Biochemist: The target, a DUF424 domain-containing protein, mixes greasy strand residues with amides and acids. How can a 78-residue minibinder cover the grease without stranding the polar groups?

The target is: MAGLFRVKIMNMGEERIVSVCDEELLGKVLVDEKRKIKIRIDEPFYGGDLMELDEALEVISSSTQANLIGNRIVEAAIERGLVIREGVIEIAGVKHTQIILDKV

The starting binder is: MKFLYNTFKKFKPSHPFVGYSLLARAIVKKYGPKNVEEVMEKVEEVLKEYGDELDPAYKEHLENFVKELLEKRKEQEQ

The predicted pose of the binder on its target:
């Protein structure tokens, strides 16, 4: 299932941090009272360029660490072998994960 | 570690897990700790040194992330 994604690249020293959200999530706030977690899907961190799936995954693969939020992007990353399902958490019904892409 | 703490502190207000994960990655790269417990102890030690603490809501998630980080490091040593 394709659709569009917001992809932002943040270079911080030697880190190339990529954040991706399903495009419809931008601007939303997720509150999960059971986990006691609140996540703002805000412009400074997730407000990147619109991209189709293949390009988004290519940018993710070029990062040192990627931060994904959204059921569409996370499931696509699992399907592409970039994410293990056990490494995914759900926050207010929305899948979220972090991927390490560089040598450690 | 002041430079690493200050760099990662930027994420604390709105995206604290990103900050924790970057600190943990820096610790693994610098010290080469053996296991999850050693990484977590060092993360907490660094946070305390600068007047901060690990938010309990993120502890289990960070432990799982560190576990994956160390497993990835072992694979890279092959």
């Amino acid at each position: 299932m394709a659709g569009l994604f917001r992809v932002k690249i943040m270079n911080m020293g030697e880190e190339r941090i990529v954040s991706v959200c399903d495009e419809e999530l931008l601007g939303k706030v997720l509150v999960d009272e059971k986990r006691k977690i609140k996540i703002r899907i805000d412009e400074p961190f997730y407000g990147g360029d619109l991209m189709e799936l293949d390009e988004a995954l290519e940018v993710i693969s070029s990062s040192t660490q990627a931060n994904l939020i959204g059921n569409r992007i996370v499931e696509a990353a699992i399907e592409r072998g970039l994410v293990i399902r056990e490494g995914v958490i759900e926050i207010a019904g929305v899948k979220h994960t972090q991927i390490i892409l560089d040598k450690v | 570690m002041k430079f690493l703490y200050n760099t990662f502190k930027k994420f604390k207000p709105s995206h604290p897990f990103v900050g924790y994960s970057l600190l943990a990655r820096a610790i693994v790269k610098k010290y080469g700790p053996k296991n999850v417990e050693e990484v977590m102890e060092k993360v907490e030690e660094v946070l305390k040194e600068y007047g901060d603490e690990l938010d309990p809501a993120y502890k289990e998630h960070l432990e799982n992330f560190v576990k994956e980080l160390l497993e990835k490091r072992k694979e890279q040593e092959q």

Structural biologist: The structures are computer models, and the binding effects are predicted from them rather than measured. Each mutant is made from the best binder so far, the current lead, and its substitutions carry forward only if it does better.

Biochemist: Is K29P a stronger binder, a weaker one, or no change?

Structural biologist: No change is predicted. Lys29 in binder helix 2 gives up salt bridges to target Glu15 and Asp102, so these seem dispensable.

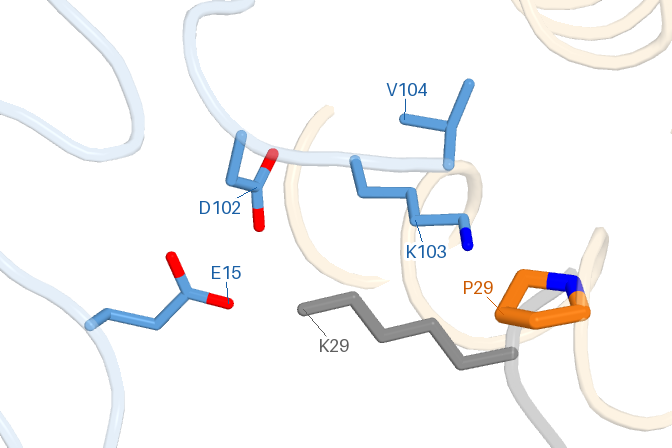
K29P near target Glu15 and Asp102, with the old side chain gray, the new orange and target residues blue. Here and below, any dashes link polar atoms that lie close in one sampled model; a bond that most other predictions lack is treated as absent in the text.

Biochemist: Would you expect S14L with R25K to destabilise the complex?

Structural biologist: No, it is likely stabilised, making this the current lead. In binder helix 1, Ser14 hardly reaches the target, whereas Leu14 lies against target Met10 and Met12. Binder Lys25 keeps arginine's salt bridges to target Glu15 and Asp102. Either substitution could be responsible.

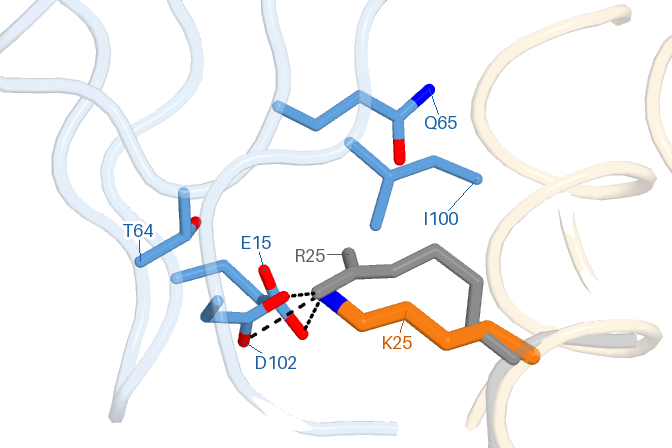
R25K near target Glu15, Gln65 and Asp102.

Biochemist: Tell me plainly whether K10F with K72V helps or harms.

Structural biologist: It greatly harms predicted binding. In the current lead, Lys10 touches target Met12 and Lys72 hydrogen-bonds to the backbone of target Ile100. Valine's side chain cannot make that bond, but the mutant has no reliable placement, so the cause is uncertain.

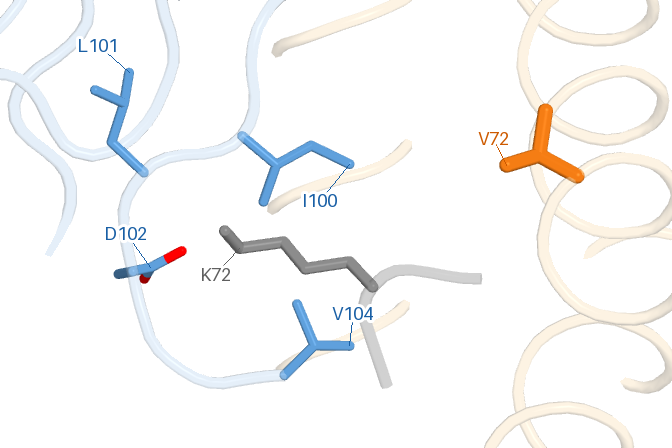
K72V overlaid on the earlier design's pose, near target Ile100 and Val104.

Biochemist: Suppose F11A and L69F were present. Would this be a poorer binder?

Structural biologist: Yes, poorer in the prediction. Binder Phe11 covers target Met12, Glu15 and Ile17, while alanine reaches only Met12. Binder Phe69 keeps leucine's partners, so the lost ring is the likelier cause.

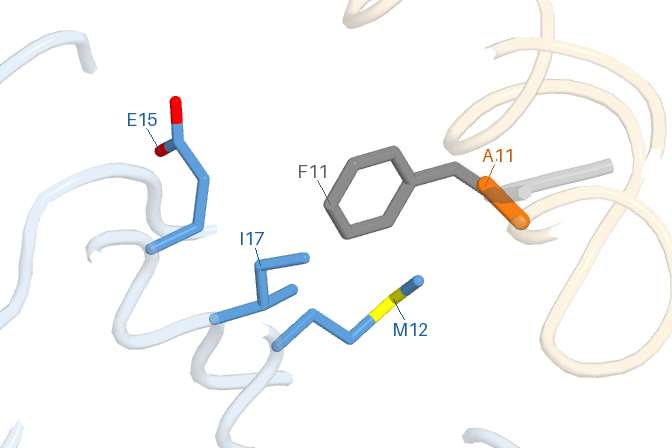
F11A near target Met12, Glu15 and Ile17.

Biochemist: How would you sort F17W: stronger, weaker or unchanged?

Structural biologist: Stronger, as modelled, and it becomes the current lead. In binder helix 2, Phe17 rests on target Gln98. Tryptophan adds target Ile89, His96 and Thr97, probably burying more strand surface.

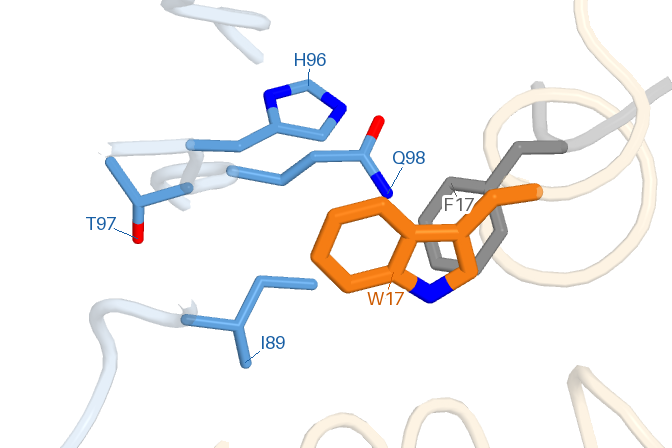
F17W near target Ile89, His96 and Gln98.

Biochemist: Would T7Y, K25M, E68W and R73M together destabilise the complex?

Structural biologist: Yes, probably severely. Methionines cannot reproduce binder Lys25's salt bridges or Arg73's side-chain hydrogen bonding, and bulky rings replace residues near target Met12 and Gln98. With no dependable bound structure, I cannot divide the blame.

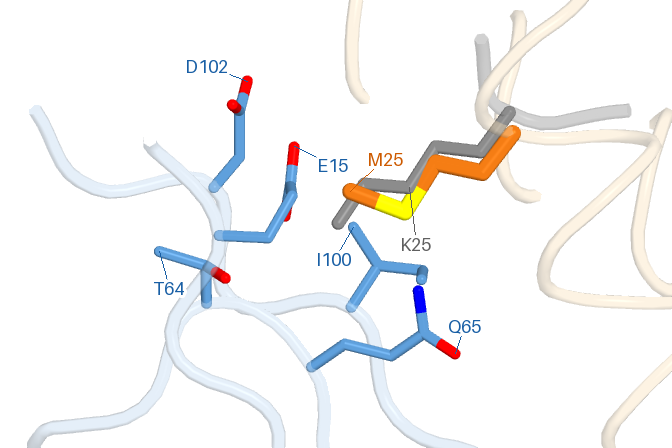
K25M near target Glu15, Thr64 and Asp102.

Biochemist: Does A57D with F65R help or harm?

Structural biologist: It harms computed binding. In binder helix 4, Phe65 lies on target Gln98 and Ile100, which arginine only grazes, and Asp57 loses alanine's contact with target Lys36. Charged groups may be poor replacements for this nonpolar packing.

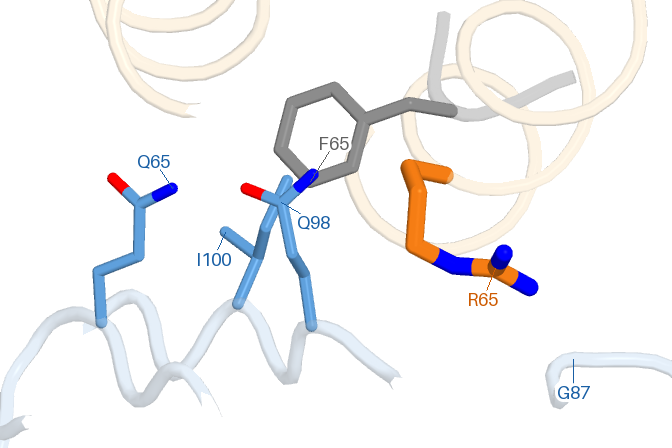
F65R near target Gln98 and Ile100.

Biochemist: With W17F and N64L, would the binder be poorer?

Structural biologist: No, it is predicted to be about as good, so the current lead stays. Binder Phe17 retreats to target Gln98, while Leu64 reaches target Gly87 where asparagine has no steady partner. Loss and gain may cancel.

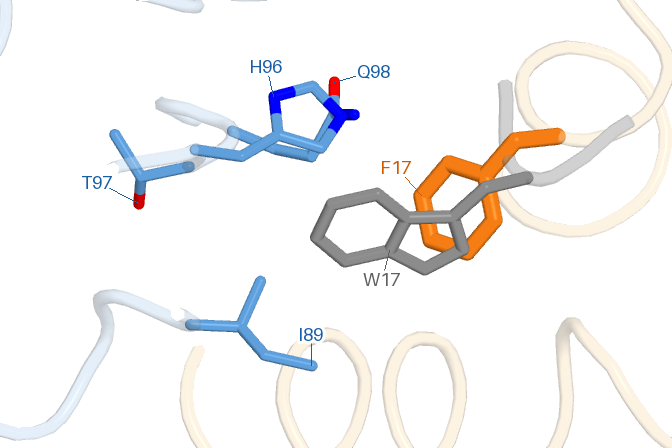
W17F near target Ile89, His96 and Gln98.

Biochemist: Stronger, weaker or unchanged for H15N, W17F, V18T and N64L?

Structural biologist: Predicted stronger, and all four enter the current lead. The binder's loop residue Asn15 trades histidine's hydrogen bond to target Tyr46 for one to target Asn67. Binder Thr18 also bonds to that amide, which valine merely touches. Since W17F with N64L is neutral, this polar pair probably supplies the gain.

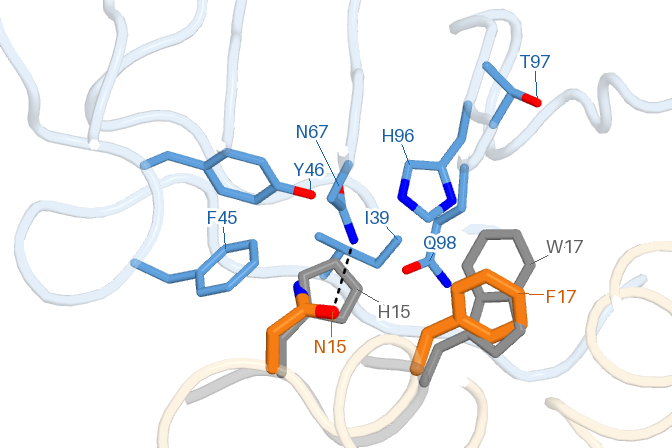
W17F and H15N near target Phe45, Tyr46, Asn67 and His96.

Biochemist: Would you expect T7A with L69V to destabilise the complex?

Structural biologist: No, it is likely stabilised, and both carry forward. The smaller side chains keep the same partners: target Met12 for binder Ala7, and target Ile100 and Val104 for binder Val69. Binder Lys25 gains a hydrogen bond to target Gln65, but the contacts offer no clear explanation.

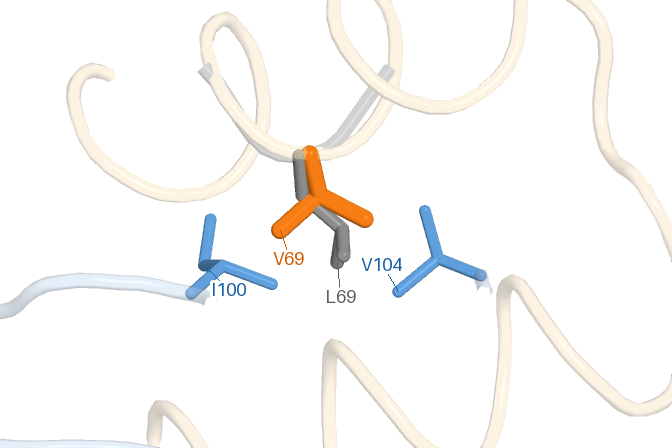
L69V near target Ile100 and Val104.

Biochemist: Plainly, does T18L help or harm?

Structural biologist: It harms predicted binding. Leucine adds contact with target Ile17 but forfeits threonine's hydrogen bond to target Asn67, and binder Phe11 and Phe17 lose some packing. A small hydroxyl-bearing residue apparently fits better than extra grease.

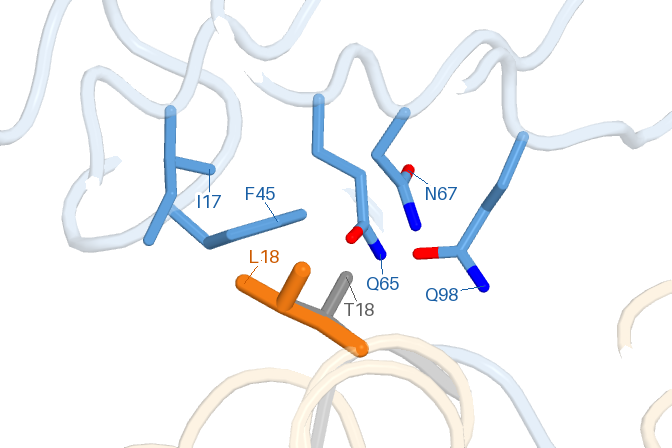
T18L near target Ile17, Phe45 and Asn67.

Biochemist: Suppose H61S, E68Q and R73K were present. A poorer binder?

Structural biologist: No, a better one by prediction, and now the current lead. Binder Glu68 only brushes the target, whereas Gln68 bonds to the backbone of target Gln98 and rests on target Ile100. Binder Ser61 sheds most of histidine's packing, and Lys73 keeps the bond to target Val104's backbone. The neutral amide may suit the strand, though its effect is not isolated.

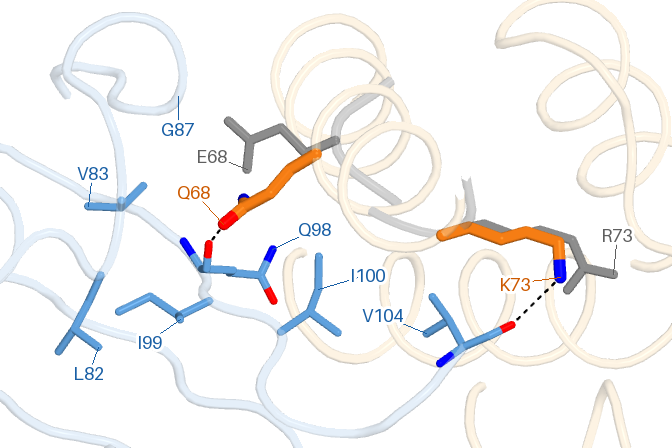
E68Q and R73K near target Gln98, Ile100 and Val104.

Biochemist: Which bin for K25Y: stronger, weaker or no change?

Structural biologist: Much weaker, as modelled. Tyrosine lies against target Glu15 and Ile100, but loses lysine's salt bridges to target Glu15 and Asp102 and hydrogen bonds to target Thr64 and Gln65. Those acids seem to need a positive partner.

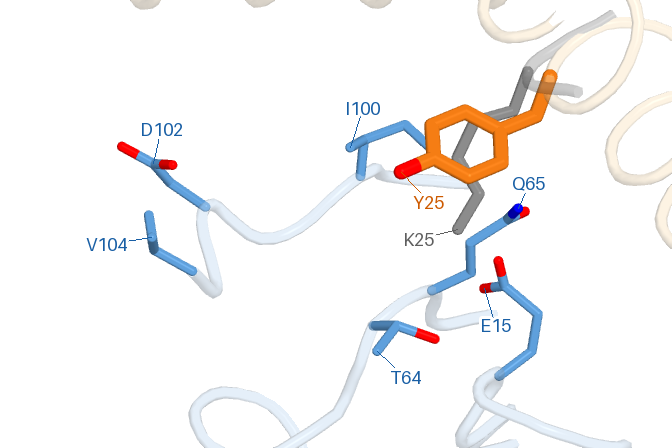
K25Y near target Glu15, Gln65 and Asp102.

Biochemist: Would F11M, N15Q, F65M and K73R destabilise the complex?

Structural biologist: Yes, a large destabilisation is expected. Binder Met11 loses target Met10 and Ile17, and binder Met65 loses target Gln65 and Gln98. Binder Gln15 bonds to target His96 in place of Asn67, while binder Arg73 keeps lysine's contacts. The missing rings and redirected amide may all contribute.

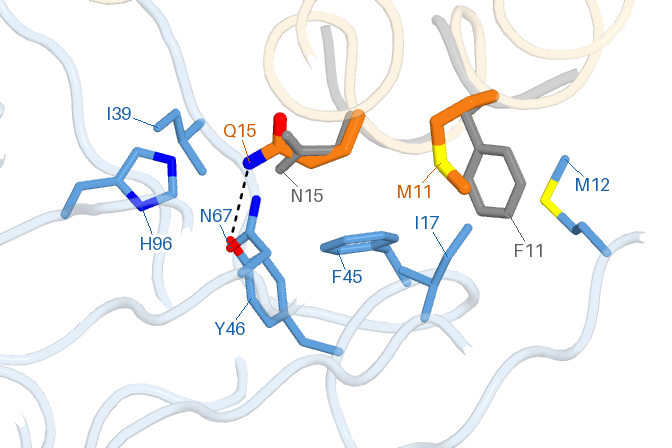
N15Q and F11M near target Ile17, Phe45, Asn67 and His96.

Biochemist: Do F11W, L22I and Q68R help or harm?

Structural biologist: Neither, really, in the prediction. Binder Trp11 keeps all of phenylalanine's partners. Binder Ile22 loses target Ile17 and Gln65, and binder Arg68 trades the bond to target Gln98 for contact with Ile84. Why those losses are tolerated is unclear.

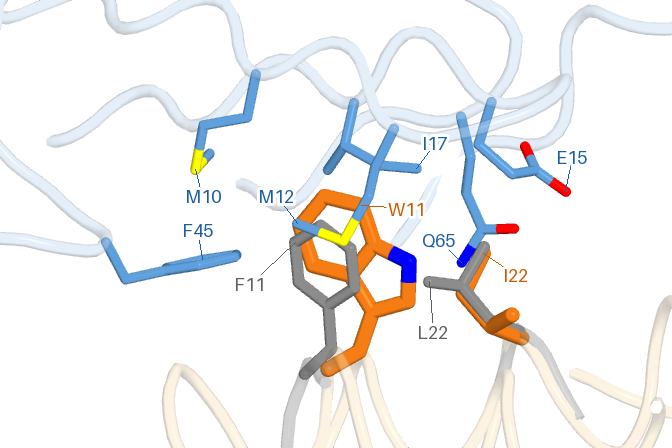
F11W and L22I near target Met10, Met12, Ile17 and Phe45.

Biochemist: Given N15E, G19A, L22V and V69L, would the binder be poorer?

Structural biologist: Yes, it is computed to be poorer. Binder Leu22 sits on target Glu15, Ile17 and Gln65, whereas valine scarcely reaches the surface, and V69L reverses part of an earlier improvement. Binder Glu15 still bonds to target Asn67, and Ala19, like glycine, has no steady partner. No single cause is established.

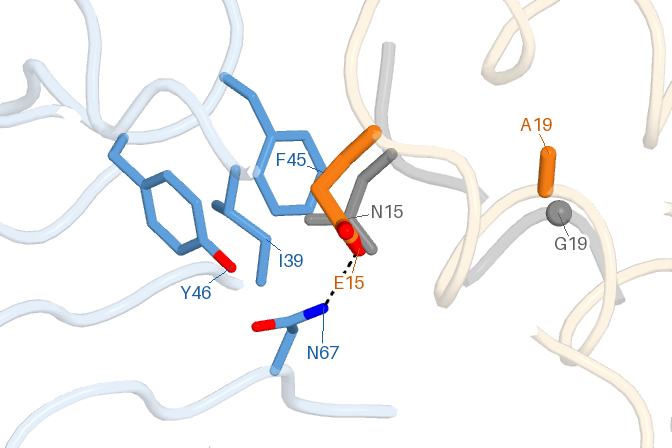
N15E and G19A with target Phe45, Tyr46 and Asn67.

Biochemist: Sort N6M, K10G, S21T and Q68I together: stronger, weaker or unchanged?

Structural biologist: Predicted unchanged. Binder Met6 and Gly10 only skim target Met12, and Thr21 keeps serine's bonds to target Gln65 and Gln98. Binder Ile68 loses its bond to the target backbone, but binder Lys72 regains one, perhaps compensating.

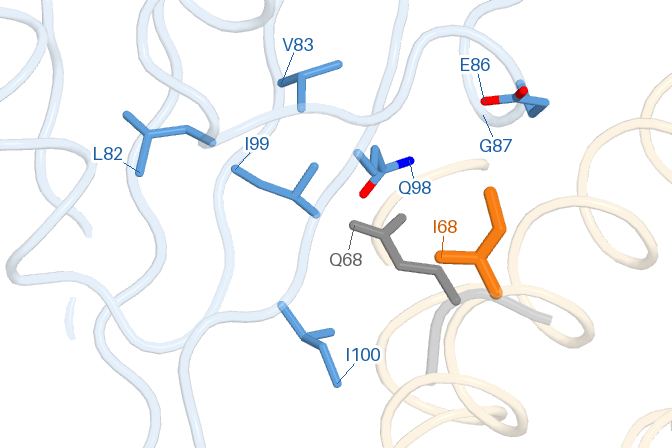
Q68I near target Gly87, Gln98 and Ile100.

Biochemist: Would you expect N15D with L64V to destabilise the complex?

Structural biologist: No, stability likely stays the same. Binder Asp15 loses the hydrogen bond to target Tyr46 but, being shaped like asparagine, can keep the one to Asn67. Binder Val64 settles against target Gly87.

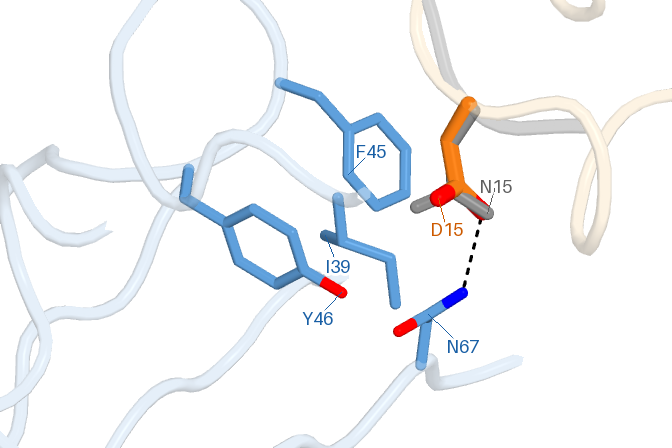
N15D near target Phe45, Tyr46 and Asn67.

Biochemist: Which design comes out best overall?

Structural biologist: The current lead, predicted to bind far better than the start, with a confidently modelled interface. It carries T7A, S14L, H15N, V18T, R25K, H61S, N64L, E68Q, L69V and R73K.

Its sequence is: MKFLYNAFKKFKPLNPFTGYSLLAKAIVKKYGPKNVEEVMEKVEEVLKEYGDELDPAYKESLELFVKQVLEKKKEQEQ

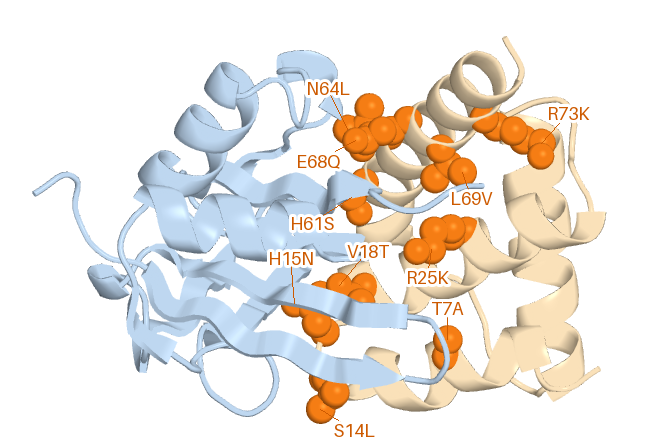
The final complex, with the target pale blue, the binder pale orange and side chains that differ from the start as orange spheres.

Biochemist: So what does this target want from a binder?

Structural biologist: The predictions favor aromatic packing around a polar centre. Rings suit binder position 11, over target Met10, Met12, Ile17 and Phe45; position 17, by target Ile89 and His96; and position 65, on target Gln98 and Ile100. Short polar side chains at binder positions 15, 18 and 21 satisfy the target amides Asn67, Gln65 and Gln98, while binder Lys25 pairs with target Glu15 and Asp102. Leucine or isoleucine serves at binder position 22, and positions 29, 64 and 68 look more tolerant.

They argue most directly against tyrosine at binder position 25 and leucine at 18. Less certainly, since other substitutions accompany these, they disfavor removing the rings at 11 and 65 or shortening residue 22.